The target was Late embryogenesis abundant protein LEA-2 subgroup domain-containing protein, from Asteroideae.

Target sequence: MGTMVMLLLSFSFCIFSARVDGNGQPSAYEVLKSYNLPIGVLPKGALGYTLDRNSGQFAVNLSSNCNVHVGEFDIKYNSPITGVISHNNLGRIGGVKVKIALFWTDIENVNRNRNQLRFKIRKVGTKRFPDSDFNSCPNC

Starting minibinder sequence: SKEELEYWISKLDKLIKTAKAEYEEAKAQARTPQTMQKLKDDREWYNFLRRFRRDVKRALANQ

Here is the predicted structure of the unmutated complex.
């Protein structure tokens, strides 16, 4: 009985710590979860954000410029990351590019469809990944 | 450079093999609006990779 309570309290404390940014507001990652999007669509280092809940317009500031390697691709995040968030969707994304061979192009949209994320890539088309690939945030 | 182009052809061959398998699976199972969208996505990705490999091979031939 005591062991189960201690585990539940530890779990709740970890969730609370992950949910609060420096201003006492839900973190950008908590906001992603509330729109049914995995946290790994953002890299680590999200500082603060603005969100107009009527329009879904958002801007996320990062602690530093961030280049990551995901699968066969390099992704570059430039602060601020902007766009329009809605249930299962990030649209009109700005500040996120993917390098395909010798050229950089924009990631325009991310859409969750069941257990898949659909990334719309300018001049390329849509690439899907399992949502489980985005359970954690990439390190810069 | 010639080495960079050869590297990308090798990577594209691997990506195309996977993309072809995904496309063929999606084609076999497309029955609903959701699976038809999957088929469209997989076809676009597969076709892009093939076109891109063709362009890289053309660039290599011009070295």
């Amino acid at each position: 009985m005591g062991t189960m309570v201690m585990l539940l309290l530890s779990f709740s404390f970890c969730i609370f710590s992950a949910r609060v940014d420096g201003n006492g507001q839900p973190s950008a990652y908590e906001v992603l979860k509330s729109y049914n999007l995995p946290i790994g669509v953002l890299p680590k280092g999200a500082l603060g954000y603005t969100l107009d809940r009527n329009s879904g317009q958002f801007a996320v500031n990062l602690s530093s410029n961030c280049n990551v390697h995901v699968g066969e691709f390099d992704i570059k995040y430039n602060s601020p990351i902007t766009g329009v968030i809605s249930h299962n969707n990030l649209g009109r994304i700005g500040g996120v590019k993917v390098k395909i061979a010798l050229f950089w192009t924009d990631i325009e949209n991310v859409n969750r469809n069941r257990n898949q994320l659909r990334f719309k890539i300018r001049k390329v088309g849509t690439k899907r990944f399992p949502d489980s690939d985005f359970n954690s945030c990439p390190n810069c | 450079s010639k080495e960079e182009l050869e590297y990308w052809i090798s990577k594209l061959d691997k990506l195309i093999k996977t993309a072809k398998a995904e496309y063929e699976e999606a084609k076999a199972q497309a029955r609903t609006p959701q699976t038809m969208q999957k088929l469209k996505d997989d076809r676009e990705w597969y076709n892009f990779l093939r076109r891109f490999r063709r362009d890289v091979k053309r660039a290599l031939a011009n070295q």

Every statement about binding rests on a computed assessment of a predicted structure, not on measurement.

## Step 1: Y7→E

Y7→E, in the binder's first helix, left predicted binding unchanged. Neither tyrosine nor glutamate made steady contact with the target, which probably explains the tolerance. The starting design remained the reference.

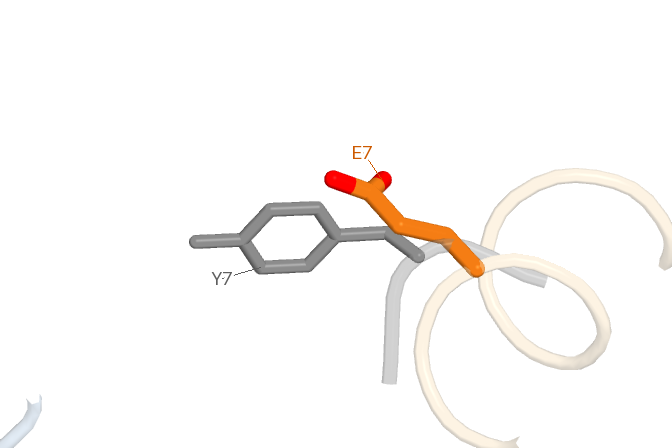
Y7→E, with the old side chain gray and the new one orange; target residues, blue in close-ups, are too distant to appear here. Dashes in these pictures mark polar contacts in a single prediction; only those that persist from model to model count as bonds in the text.

## Step 2: F52→L

With F52→L, in the second helix, predicted affinity was higher, and the edit was kept. Leucine lay against target A101 and F103, as phenylalanine had, so the smaller side chain may simply have fitted this nonpolar patch better. Elsewhere, binder E44 met target G125, while binder K38 lost a backbone hydrogen bond with target R128.

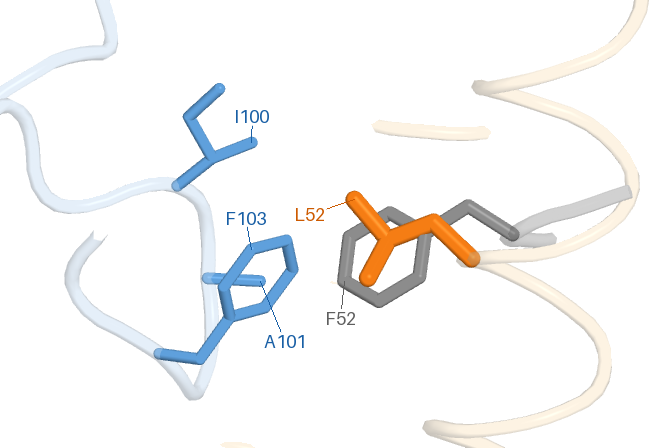
F52→L beside target I100, A101 and F103.

## Step 3: W8→R

The modelled interface improved with W8→R in the first helix, and this variant became the reference. Tryptophan had touched target A101; arginine reached L102 as well, and binder L12 settled against A101. Broader packing on this target loop may have outweighed the cost of placing a positive charge near target K99.

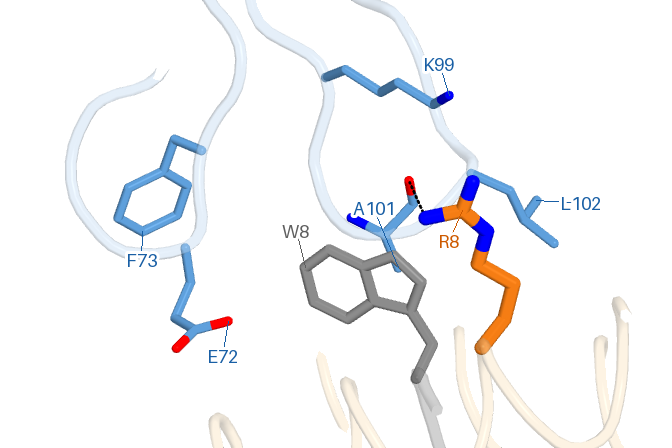
W8→R with target E72, F73, K99, A101 and L102.

## Step 4: W45→F

W45→F, in the second helix, was predicted to diminish binding and was not kept. Phenylalanine retained tryptophan's contacts with target F73, I100, V124 and K127, but binder F48 lost touch with target I100. The smaller ring may have filled the site less well in this design, although the contacts did not establish a cause.

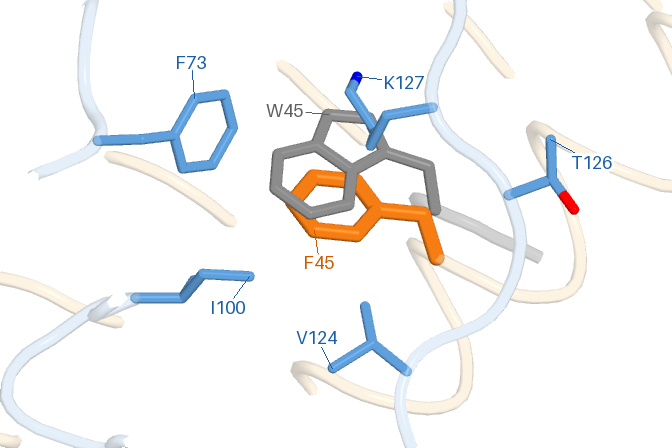
W45→F among target F73, I100, V124 and K127.

## Step 5: E22→A

Predicted affinity was far lower after E22→A in the first helix, so glutamate stayed. It had formed a salt bridge with K127 on a target strand, whereas alanine, short and uncharged, found no lasting partner. The size of the drop suggested that this charge pair was an important anchor.

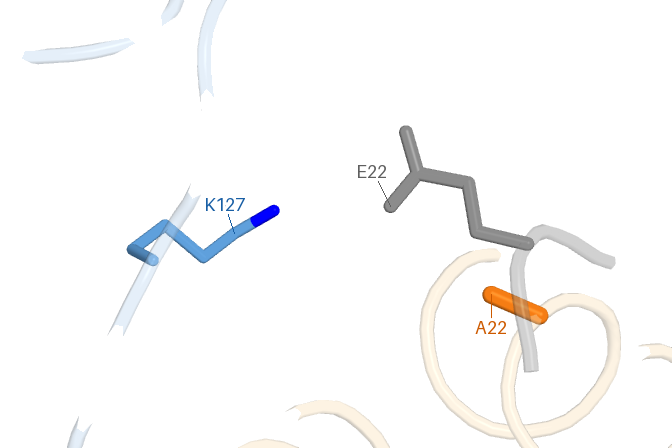
E22→A opposite target K127.

## Step 6: D41→Y + F48→L

The second-helix pair D41→Y + F48→L greatly reduced predicted binding and was dropped. In the reference, binder D41 formed salt bridges with target R118 and R128, and binder F48 covered target I100, F103 and V124. The variant could not be placed reliably on the target, and this step alone could not separate the two edits.

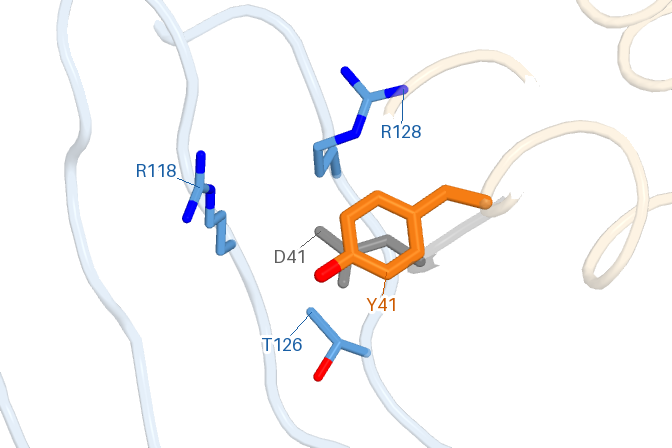
The D41→Y edit with target R118, T126 and R128.

## Step 7: L15→Y

The modelled interface deteriorated sharply with L15→Y in the first helix, and the reference stood. Leucine had rested against target E72. Tyrosine kept that contact, hydrogen-bonded to the E72 backbone and reached target F73, but binder K11 lost its salt bridge to E72. The bulkier ring may have disturbed the fit around this loop despite its added contacts.

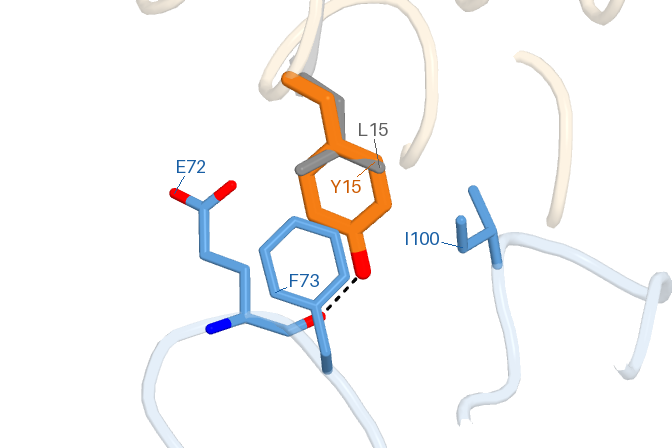
L15→Y near target E72, F73 and I100.

## Step 8: W45→E

W45→E was predicted to diminish binding severely and was discarded. Tryptophan had sat among target F73, I100, V124 and K127; with glutamate, no dependable binding arrangement emerged. A carboxylate is costly to bury and was probably a poor substitute on this largely hydrophobic surface, even with a lysine nearby.

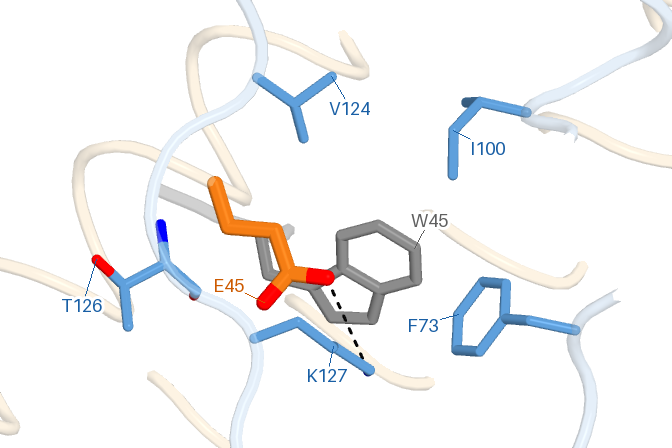
W45→E with target F73, I100, V124 and K127.

## Step 9: F48→L

On its own, F48→L left predicted affinity about the same and was not adopted. Leucine held on to target V124 but gave up I100 and F103. Binder R8 gained a salt bridge to target D74, while binder D41 lost one to target R118. This tolerance implicated D41→Y, alone or in combination, in the large loss at step 6.

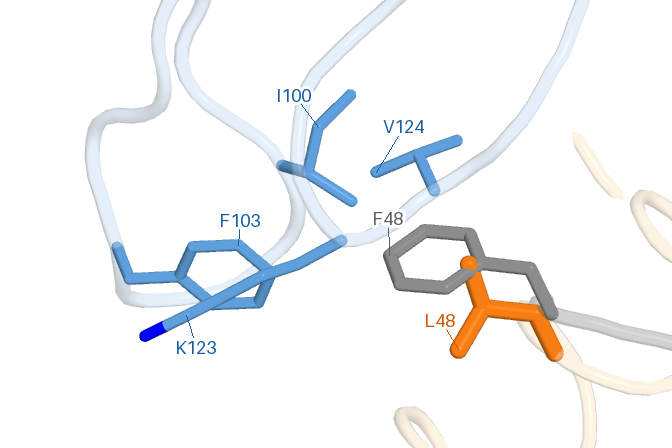
F48→L beside target I100, F103, K123 and V124.

## Step 10: K38→N

K38→N, in the second helix, was predicted to boost binding and joined F52→L and W8→R in the reference. Both side chains lay against target R128, so the benefit plausibly came from removing a positive charge beside that arginine. It came even though binder D41 lost its salt bridge to R128.

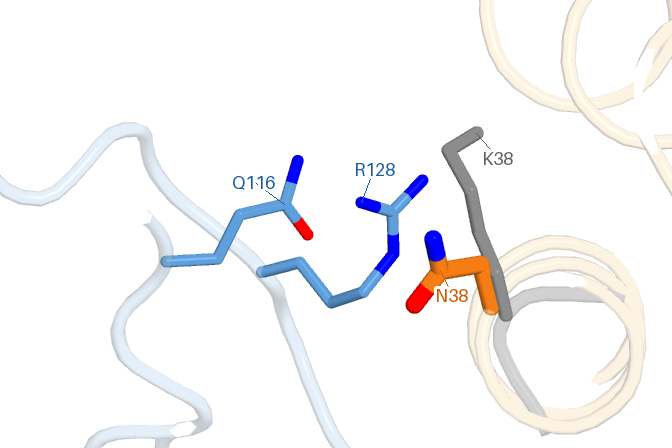
K38→N near target Q116 and R128.

## Step 11: Y7→E

On the updated reference, Y7→E again made no appreciable difference to predicted binding and was left out. Unlike tyrosine, glutamate touched target L102. Binder K11 shifted from target E72 to A101 and L102, and binder R8 left A101, so contacts were exchanged without evident gain.

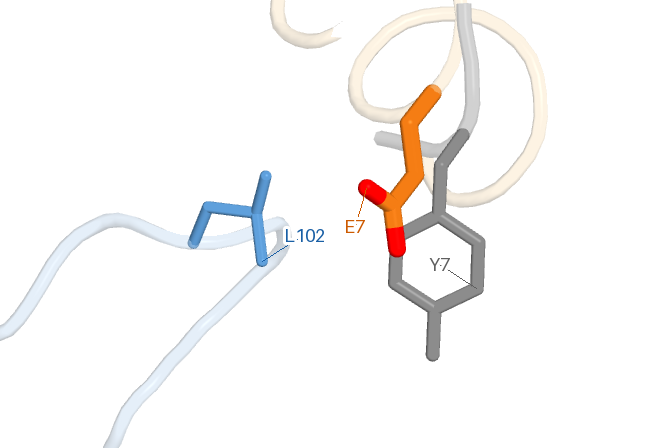
Y7→E next to target L102.

## Step 12: W45→D

Predicted binding was much reduced by W45→D, and tryptophan was retained. Its packing against target F73, I100, V124 and K127 gave way to an uncertain placement of the binder. As with glutamate, a small, charged side chain appeared unable to replace a broad aromatic face.

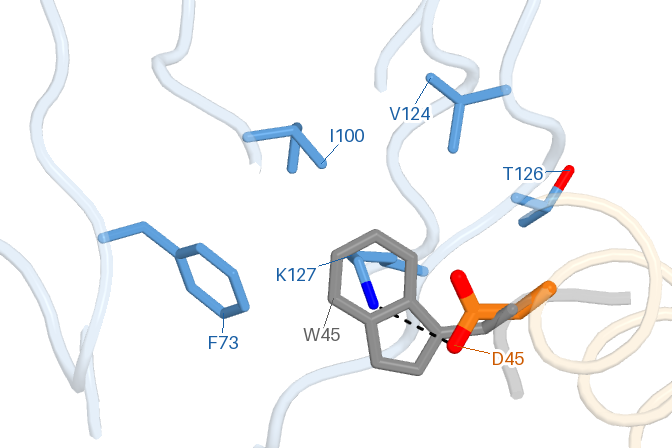
W45→D among target F73, I100, V124 and K127.

## Step 13: N38→D

Predicted affinity held level with N38→D, so asparagine stayed. Aspartate preserved the packing against target R128 and added salt bridges to target R114 and R128. Exposed charge pairs often barely repay the cost of shedding water, and removing the lysine may already have delivered most of the benefit available here.

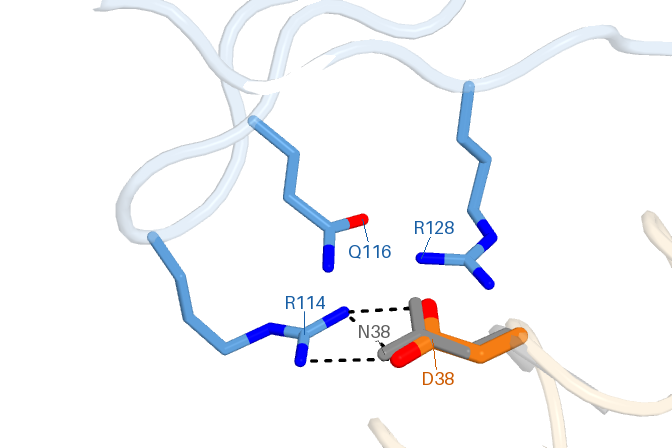
N38→D with target R114, Q116 and R128.

## Step 14: W45→F

Repeated on the reference carrying N38, W45→F left predicted binding essentially unchanged and was not carried forward. Phenylalanine still met target F73, V124 and K127, although both it and binder F48 lost target I100. The contacts did not explain why the edit was tolerated here but not at step 4.

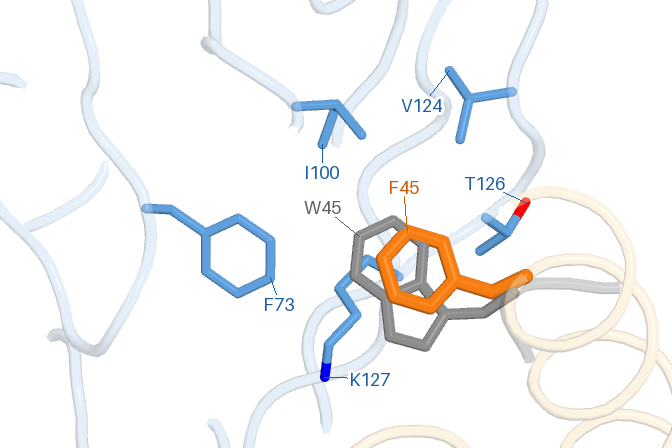
W45→F beside target F73, I100, V124 and K127.

## Step 15: L5→E

The modelled interface neither improved nor deteriorated with L5→E in the first helix, and the reference stood. Leucine had only grazed target L102, and glutamate made no persistent contact, consistent with a peripheral position. Among the shifts elsewhere, binder K14 gained a salt bridge to target E72 and binder L52 lost contact with target I100.

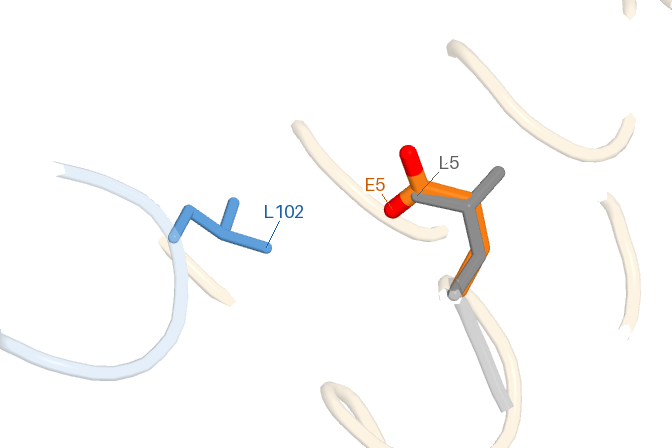
L5→E near target L102.

## Step 16: R8→Y + Q34→Y

Predicted binding was improved by R8→Y + Q34→Y, one edit in each helix, and both entered the reference. Binder Y8 kept the packing against target A101 and L102 and replaced a like-charge encounter with target K99 with a hydrogen bond. Binder Q34 had hydrogen-bonded to target N113; Y34 instead lay across target N113, R114 and Q116 and hydrogen-bonded to Q116. A ring tipped with a hydroxyl plausibly suited both sites, but neither edit was tested alone.

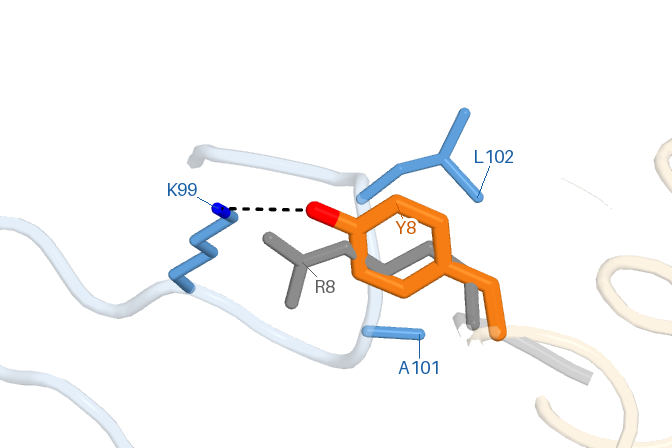
The R8→Y edit with target K99, A101 and L102.

## Step 17: D41→A

D41→A gave about the same predicted affinity and was not kept. Alanine still touched target T126 but lost the salt bridge to target R118 and the contact with R128. Binder Q37 and N38 formed hydrogen bonds to R118, and binder Y34 leaned against it, which may have compensated.

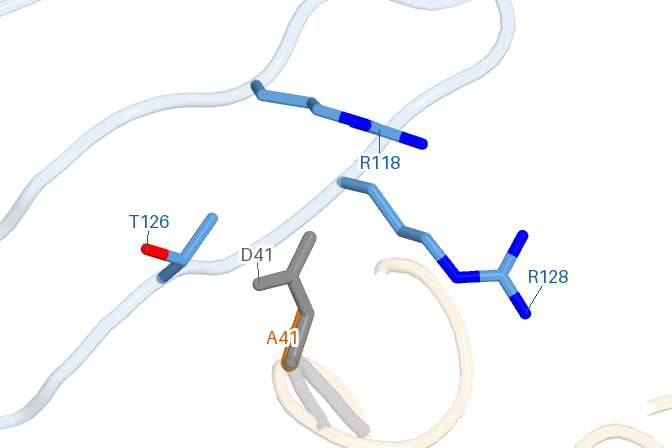
D41→A with target R118, T126 and R128.

## Final design and target preferences

The best design came from step 16 and differed from the start by W8→Y + Q34→Y + K38→N + F52→L. Its predicted affinity was far higher, and its interface was modelled with confidence.

Final sequence: SKEELEYYISKLDKLIKTAKAEYEEAKAQARTPYTMQNLKDDREWYNFLRRLRRDVKRALANQ

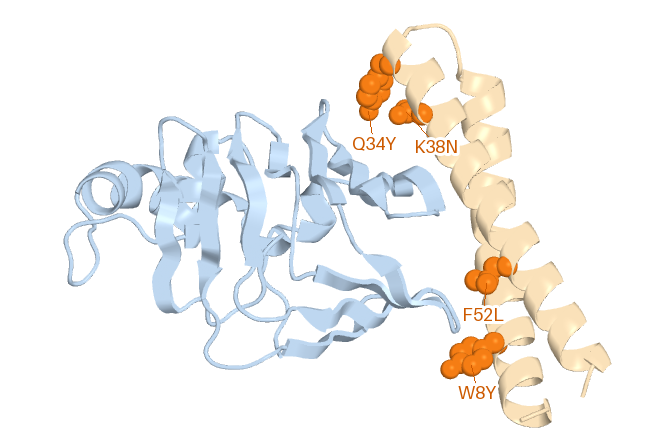
The final complex, with the target pale blue, the binder pale orange and side chains that differ from the start as orange spheres.

The predictions favored a hydrophobic face on the binder's second helix, laid over target F73, I100, L102, F103 and V124. Binder position 45 needed an aromatic ring, with tryptophan more dependable than phenylalanine. Position 48 accepted phenylalanine or leucine, and position 52 did better with leucine.

Around this core, the predictions favored binder E22 paired with target K127, and leucine at binder position 15 beside target E72, which binder K11 and K14 also engaged. Near target R118 and R128, binder D41 and D42 supplied salt bridges, although D41 could give way to alanine, and position 38 suited a neutral polar or acidic residue. Tyrosines at binder positions 8 and 34 were favored as a pair, while glutamate at 5 or 7 made little difference. In the binder, the predictions argued against an acid at 45, loss of the acid at 22, tyrosine at 15, lysine at 38 and, less certainly, tyrosine at 41.